The target is a protein containing a DUF3304 domain, from the bacterial family Oxalobacteraceae. Its binding site is a surface of strands and loops with a helix at one edge, and the binder is an 82-residue minibinder.

Target sequence: MKNWNHVTGSEKNGSGLQDRRGMLKFLGLGFLMPLAACNQGEGKPREHIVLNAEMFSYIDRPVFDIFFNGEDLGVMNNYGATGTIVGVRIPFGAQTLSWRLDGPRGMPRNGETVNMKNALVIAPGQIPPHIRYVGIHLYPDDTAEVTFSEGVPERTARGEEILAKRKQVDSK

Starting binder sequence: EETFIERAARYYARRRRKIRLALPKPDRYDDESDGPFFAFSDDALGFYQNGKYYRYDYETGEIEELTEEEAEELAEEAAAAR

Predicted starting complex, target first:
Amino acid sequence: MKNWNHVTGSEKNGSGLQDRRGMLKFLGLGFLMPLAACNQGEGKPREHIVLNAEMFSYIDRPVFDIFFNGEDLGVMNNYGATGTIVGVRIPFGAQTLSWRLDGPRGMPRNGETVNMKNALVIAPGQIPPHIRYVGIHLYPDDTAEVTFSEGVPERTARGEEILAKRKQVDSK
Amino acid sequence: EETFIERAARYYARRRRKIRLALPKPDRYDDESDGPFFAFSDDALGFYQNGKYYRYDYETGEIEELTEEEAEELAEEAAAAR
């Protein structure tokens, strides 16, 4: 479930973990309040980071209403990109991402809002200190991925493979 | 049938949000489909496609190819209008 034996600032456990107590031994105290104890307030950790974003779609149809953590990041054509979007606020923790499928009249799933199928969690320790950009990559299996970089983001290896396969089909 | 650029222009014109964009680098977007947008001004959408910069006029629907210098001017104008 959670990897408490790790790092500080892991997902919910910024930290302290909470191993041990319970009476019944475990009388609902120790573990219920570990968050307060683990939190200690001293680490009033940053609740978010601001990065420049660039999105890439590896989907064979346009997408509209792209919402990342409630922020509207716009639209992309099939296999398109957004370019650099300056100053996107990214809360630490679980991310939300959704997009609406577009396409010719009658195409299956037209108008459907896709909610990112995979879990995606961003913690402060995952972001190296010189990072200025987040890449947001949308895949045709309703999943998405993020990347972090100092310079403008590039397509992922998975995305490049999808584009290469598209070119093979188009060339027949 | 309405093109993607026409639908995108309607999307952005209706929203009136000020997204801050940077001018795209040509070597990253030149071979697939419509590339990134680089300007949202009050009257036009700047977009990049197949190695070239374009301006879409919201009122007339006309698309004009821009030089790189003109695209920079449009992007700066859109950013300054915020």

The binder's first helix lies across target Phe64, Gly74 and Val75, beside the acidic Asp65 and Asp72. A long binder loop then follows target Thr84 to Val86 and reaches Glu54 and Arg155. All structures and binding effects described here are computed, not measured, and may be mistaken.

## Candidate 1: Phe4 and Glu32

The starting design, as the current lead, receives Phe4 to Tyr and Glu32 to Trp. Phe4 rests against target Pro62, Phe64, Val75, Met76 and Asn77, while Glu32 forms a salt bridge with target Arg166.

Predicted affinity is essentially unchanged, so the lead stays. Tyr4 keeps the ring's contacts and adds a hydrogen bond to the Asn77 backbone, and Trp32 trades the salt bridge for contact with target Tyr79, Gly80 and Arg155. Gains and losses may balance.

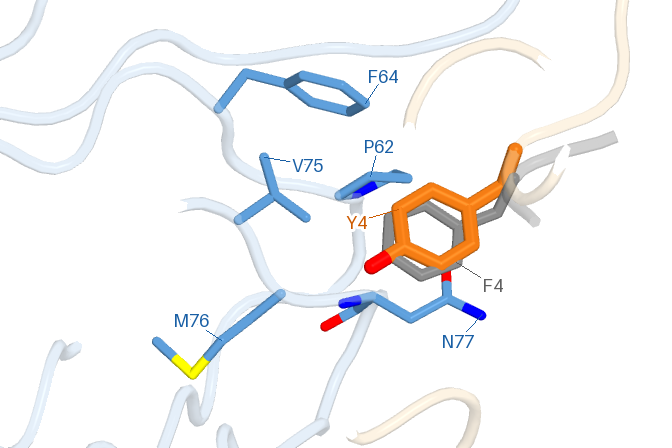
Phe4 to Tyr beside target Pro62, Phe64, Val75 and Asn77, with the old side chain gray, the new one orange and target residues blue. Throughout, dashed lines are the polar contacts of just the one model drawn; the text goes by what most predictions agree on, which may be fewer bonds.

## Candidate 2: Ser33 and Gly35

Ser33 to Asn and Gly35 to Val both lie in the binder's loop. Ser33 hydrogen-bonds to the backbone of target Asn78, and Gly35 grazes target Ala81.

Predicted affinity is far higher, and this becomes the current lead. The Asn33 backbone bonds to target Asn77, while Val35 makes only glancing contact. Binder Asp34 gains a hydrogen bond to the Ala81 backbone and a salt bridge with target Arg155, although Glu32 loses its bridge. Replacing a flexible glycine may steady the loop, but the two effects cannot be separated.

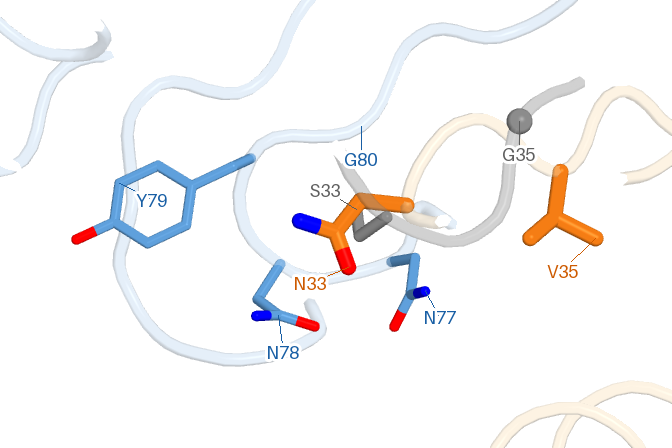
Ser33 to Asn and Gly35 to Val near target Asn77, Asn78, Tyr79 and Gly80.

## Candidate 3: Arg28 and Tyr29

Arg28 to Ile and Tyr29 to Asp alter binder residues that hold target Glu54 by a salt bridge and a hydrogen bond, respectively. Arg28 also contacts target Val152 and Pro153, and Tyr29 touches Gly83.

The candidate is predicted to bind worse. Neither new side chain holds a lasting contact, and Glu54 probably disfavors another carboxylate nearby.

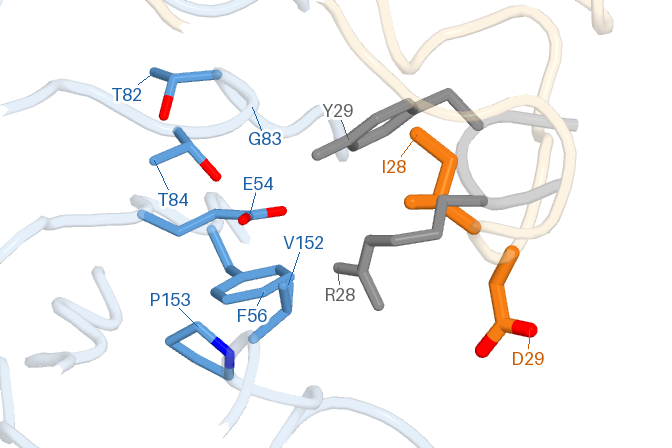
Arg28 to Ile and Tyr29 to Asp near target Glu54, Gly83, Val152 and Pro153.

## Candidate 4: Phe4 and Ile19

Here the binder carries Phe4 to Gln and Ile19 to Asp. Phe4 covers the target patch around Phe64 and Val75, and Ile19, in the loop, touches target Leu73.

Predicted affinity is far lower. The binder cannot be placed reliably, so its new contacts are unknown. Polar groups plausibly suit these nonpolar surfaces poorly.

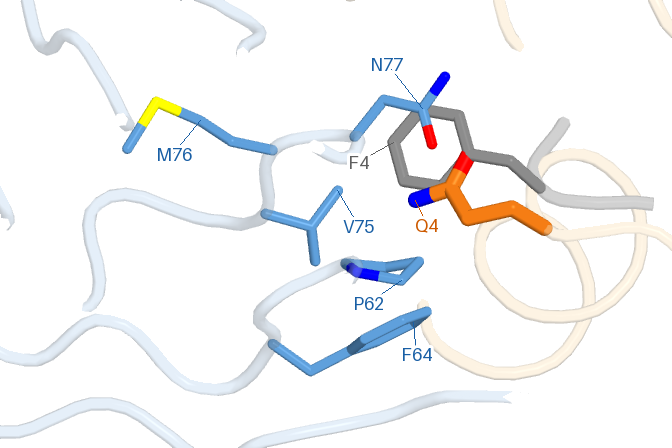
Phe4 to Gln with target Pro62, Phe64, Val75, Met76 and Asn77.

## Candidate 5: Tyr12 and Phe37

Tyr12 to Phe in the binder's helix accompanies Phe37 to Asp in its loop. Both original rings touch target Val75, and Tyr12 also covers Gly74 and hydrogen-bonds to the Val75 backbone.

This pair is predicted to bind far worse. The binder shifts, Phe12 keeps its packing without the hydrogen bond, and Asp37 merely brushes target Thr82. Losing the hydroxyl, the Phe37 ring or both could loosen the hold on Val75.

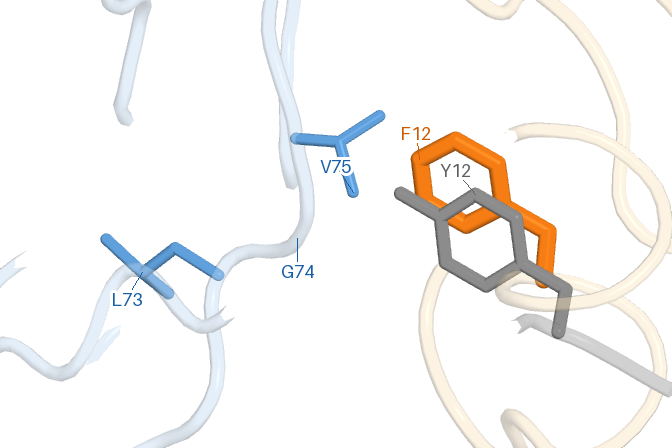
Tyr12 to Phe beside target Leu73, Gly74 and Val75.

## Candidate 6: Tyr29 and Pro36

The next replacements are Tyr29 to Thr and Pro36 to Tyr. Binder Tyr29 bonds to target Glu54 and touches Gly83, while Pro36 sits against target Thr82.

Predicted affinity is lower. Tyr36 spreads over target Ala81, Thr82 and Gly83, but Thr29 has no stable partner and binder Arg28 leaves target Val152 and Pro153. The added ring apparently cannot compensate.

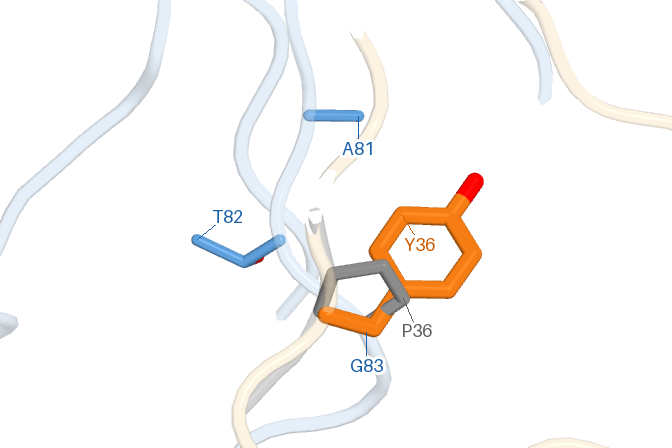
Pro36 to Tyr beside target Ala81, Thr82 and Gly83.

## Candidate 7: Ala13 and Leu21

Ala13 to His changes a helix position with no lasting target contact, and Leu21 to Phe changes a loop residue lying on target Ile85.

The candidate is predicted to bind better and becomes the current lead. His13 stays off the target, and Phe21 still meets Ile85. A broader ring may cover that nonpolar side chain more fully, but the contacts do not show which replacement matters.

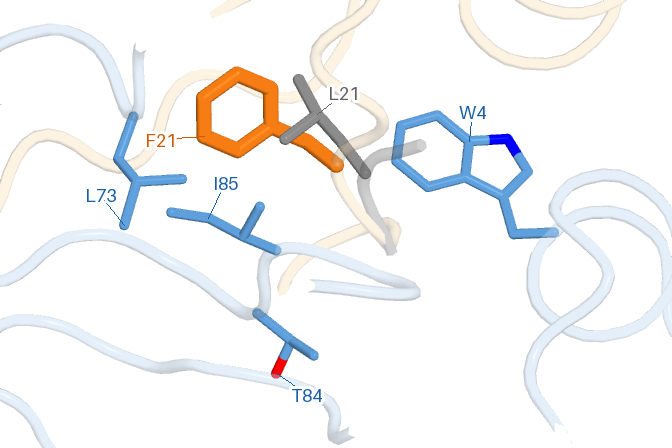
Leu21 to Phe with target Trp4, Leu73, Thr84 and Ile85.

## Candidate 8: Tyr12 and Asn33

Tyr12 to Met is paired with Asn33 to Leu. In the lead, Tyr12 bonds to the backbone of target Val75, and the Asn33 backbone bonds to target Asn77.

The result is a far lower predicted affinity. Met12 touches only target Gly74, and Leu33 meets target Tyr79 and Leu163. Both hydrogen bonds vanish, as does that between binder Tyr29 and target Glu54, suggesting that nonpolar contact is a poor substitute here.

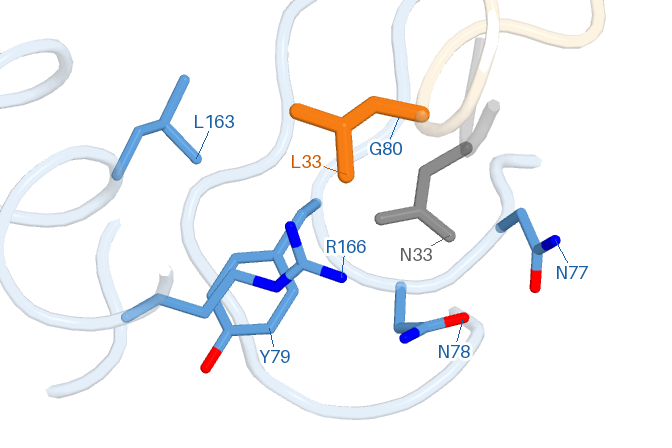
Asn33 to Leu near target Asn77, Tyr79, Leu163 and Arg166.

## Candidate 9: Phe4 and Asn33

This candidate combines Phe4 to Asn with Asn33 to Thr. Both original residues contact target Asn77, and Phe4 also spans the adjacent nonpolar patch.

It is predicted to bind far worse. Asn4 hydrogen-bonds to Asn77 but leaves the patch uncovered, Thr33 disengages, and binder Tyr11 loses its bond to target Asp72. Together with the Tyr and Gln variants, this suggests that position 4 needs a large ring.

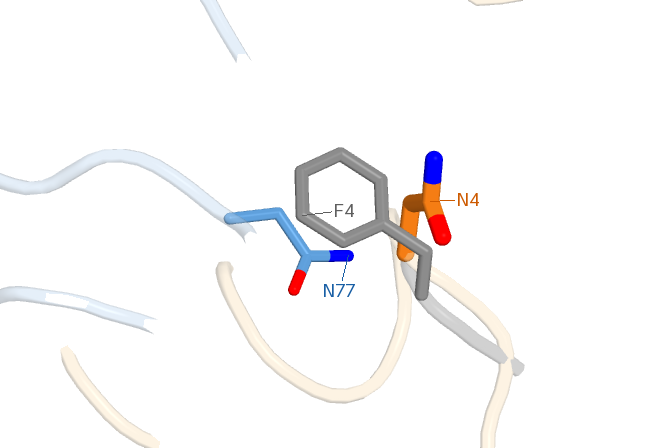
Phe4 to Asn beside target Asn77, with the old binder superposed on the new pose.

## Candidate 10: Arg15 and Glu76

Arg15 to Asp reverses a binder charge that pairs with target Asp65 and Asp72. Glu76 to Ser changes a second-helix residue outside the interface.

Predicted affinity hardly moves, and the lead is retained. The salt bridges are gone and Asp15 sits near the like-charged Asp72, so the contacts do not explain this tolerance. Solvent may screen these charges.

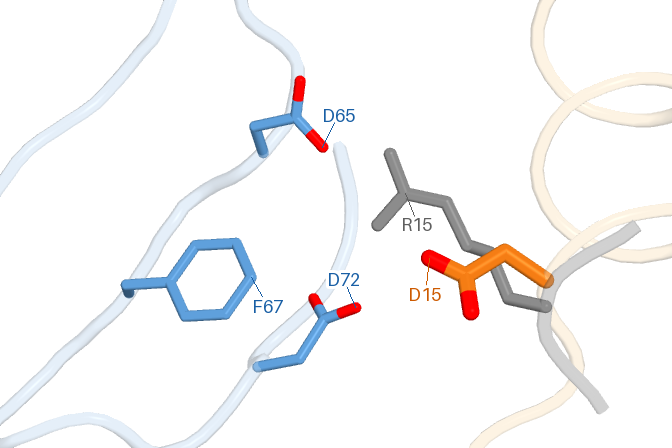
Arg15 to Asp with target Asp65, Phe67 and Asp72.

## Candidate 11: Ile19 and Ala22

The binder's loop receives Ile19 to Arg and Ala22 to Ile. Ile19 touches target Asp72 and Leu73, and Ala22 pairs backbone to backbone with target Thr84.

The candidate is predicted to bind about as well, and is not adopted. Arg19 forms a salt bridge with target Glu71 and lies along Leu73 and Ile85, while Ile22 keeps the backbone bond and reaches target Val86. Loss of the bridge from binder Arg17 to Asp72 may offset these gains.

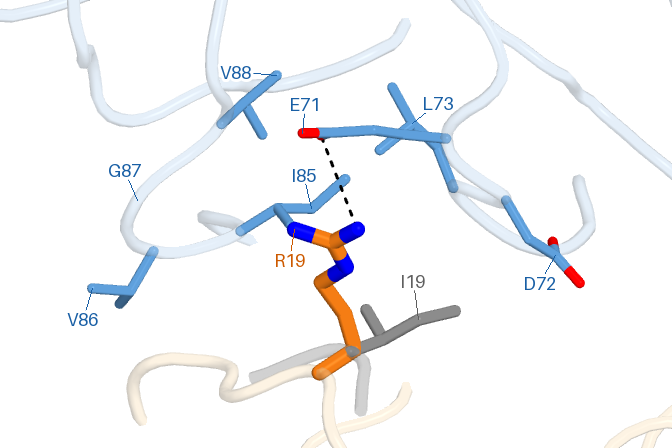
Ile19 to Arg near target Glu71, Asp72, Leu73 and Ile85.

## Candidate 12: Arg20 and Pro36

Arg20 to Gln comes with Pro36 to Thr. Binder Arg20 shares a backbone hydrogen bond with target Val86, and Pro36 lies on target Thr82 and Gly83.

Predicted affinity is lower. Both new residues keep those contacts, but binder Asn33 loses its bond to target Asn77. Proline's rigidity may help shape the loop, though a contribution from Arg20 remains possible.

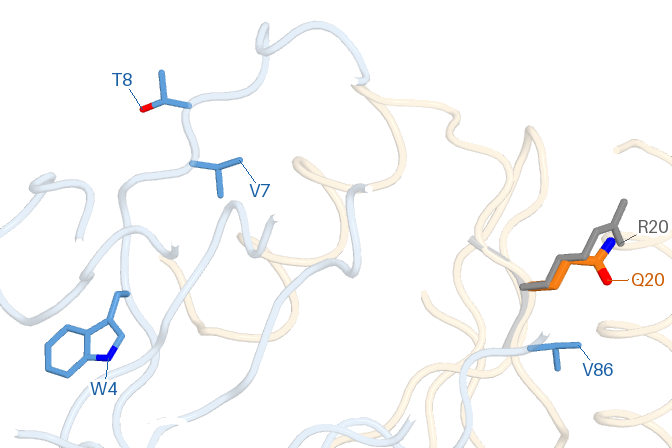
Arg20 to Gln with target Trp4, Val7, Thr8 and Val86.

## Candidate 13: Tyr11 and Pro36

Tyr11 to Ser now accompanies Pro36 to Thr. Binder Tyr11 lies across target Phe64, Gly74 and Val75 and hydrogen-bonds to Asp65 and Asp72, while Pro36 touches Thr82 and Gly83.

This design is predicted to bind far worse. Ser11 retains only Phe64 and Thr36 only Thr82, and binder Tyr12, Asn33 and Asp34 lose their original hydrogen bonds. The larger drop than in candidate 12 points to serine being too short to reach the aspartates or cover the surface.

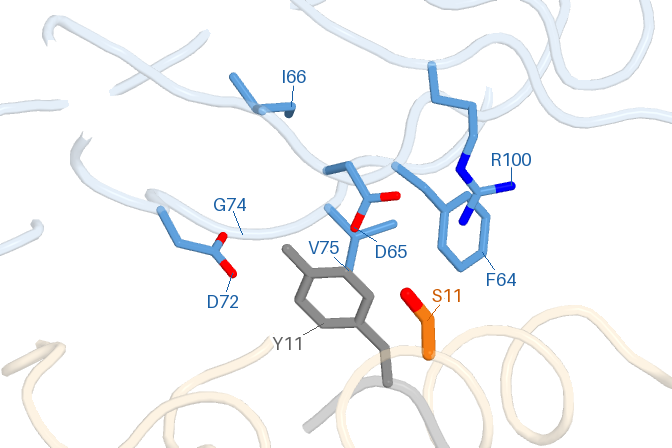
Tyr11 to Ser among target Phe64, Asp65, Asp72, Gly74 and Val75.

## Candidate 14: Tyr12 and Glu76

The replacements are Tyr12 to Leu and Glu76 to His. Binder Tyr12 engages target Gly74 and Val75, whereas Glu76 has no regular partner.

Predicted affinity falls. His76 remains outside the interface, and Leu12 only skims Val75, without a hydrogen bond. Every candidate lacking Tyr12 fares worse, consistent with a role for both its reach and its hydroxyl.

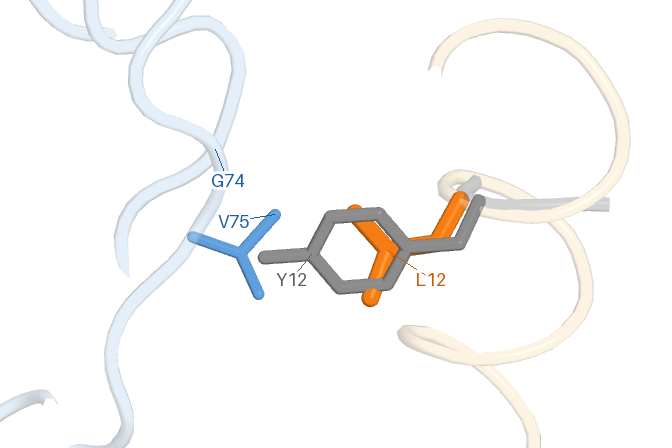
Tyr12 to Leu beside target Gly74 and Val75.

## Candidate 15: Arg16 and Phe40

Arg16 to Gly lies just past the binder's first helix, and Phe40 to Ile lies in its first strand. Neither original residue consistently touches the target.

Predicted affinity is higher, making this the current lead. The new residues also stay off the target, and salt bridges from binder Arg17 and Asp31 to target Asp72 and Arg166 disappear. The contacts do not explain the gain, which may arise within the binder's own fold.

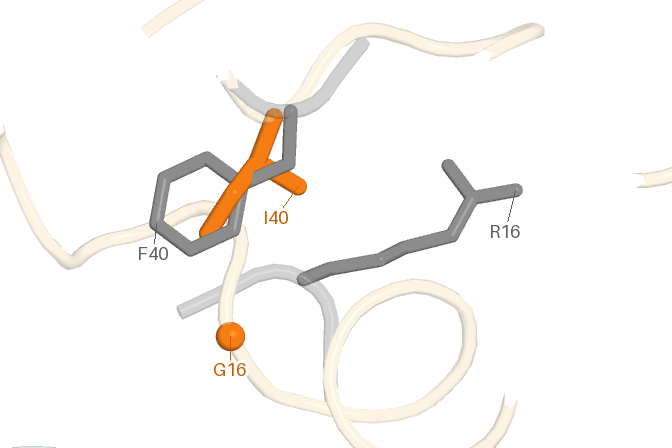
Arg16 to Gly and Phe40 to Ile, with the old binder superposed on the new pose and no target residue near enough to draw.

## Candidate 16: Ile19 and Pro36

Ile19 to Tyr is combined with Pro36 to Thr. In the lead, Ile19 touches target Asp72 and Leu73, and Pro36 touches target Thr82 and Gly83.

The combination is predicted to bind worse. Tyr19 bonds to Asp72 but leaves Leu73, and Thr36 leaves Gly83. Although binder Arg20 gains polar contacts, Asp34 loses its bond to target Ala81 and Phe37 parts from target Val75, again suggesting a loop disturbed by losing proline.

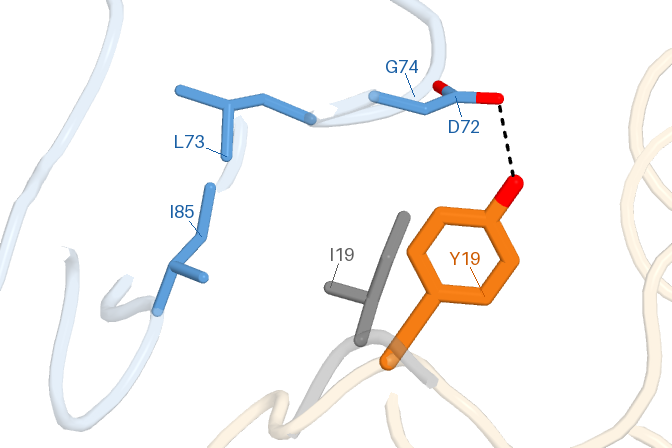
Ile19 to Tyr near target Asp72, Leu73, Gly74 and Ile85.

## Candidate 17: Asn33 and Asp34

Asn33 to Ser and Asp34 to Met alter adjacent loop residues. Asn33 contacts target Asn77 and Tyr79, and Asp34 bonds to target Ala81 and Arg155.

Predicted affinity is about level, so the lead stands. Ser33 keeps those contacts and adds bonds to the backbones of target Asn78 and Tyr79. Met34 lies against target Phe56, Gly80 and Ala81, while binder Asp31 takes over Arg155, which probably compensates for the missing aspartate.

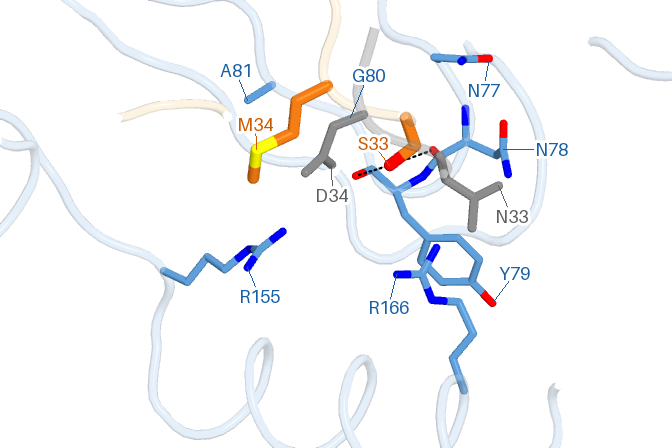
Asn33 to Ser and Asp34 to Met near target Asn77, Asn78, Tyr79, Ala81 and Arg155.

## What the predictions favor

The best design is candidate 15, which is predicted to bind far better than the start. It carries Ala13 to His, Arg16 to Gly, Leu21 to Phe, Ser33 to Asn, Gly35 to Val and Phe40 to Ile.

Final binder sequence: EETFIERAARYYHRRGRKIRFALPKPDRYDDENDVPFFAISDDALGFYQNGKYYRYDYETGEIEELTEEEAEELAEEAAAAR

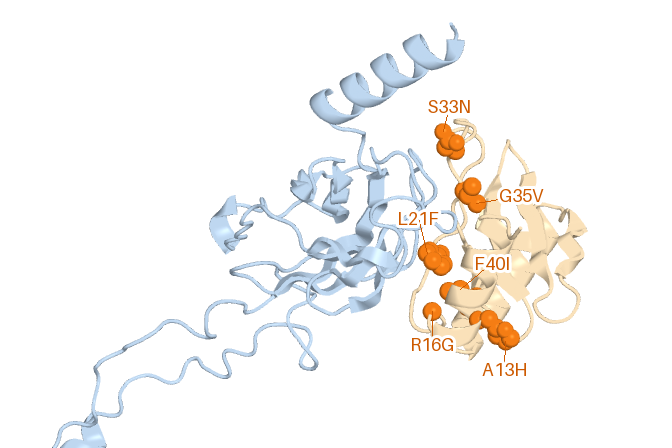
The final complex, with the target pale blue, the binder pale orange and side chains that differ from the start as orange spheres.

Because the replacements come in pairs, preferences at single positions are inferences. The predictions favor an aromatic face on the binder's first helix: Phe or Tyr at position 4 over the nonpolar patch, Tyr11 reaching target Asp65 and Asp72, and Tyr12 bonding to the backbone of target Val75. In the loop, they favor Arg28 and Tyr29 facing target Glu54, and Val35, Pro36 and Phe37 together. Binder positions 20 and 22 pair with the target's backbone, with Phe21 between them on target Ile85.

Binder positions 15, 32 and 34 appear more permissive, position 19 accepts Ile or Arg, and position 33 accepts Asn or Ser. The predictions disfavor exchanging interface rings for smaller or polar side chains, removing the Tyr12 hydroxyl, replacing Pro36, and placing aspartate against the target's nonpolar surfaces or near its Glu54.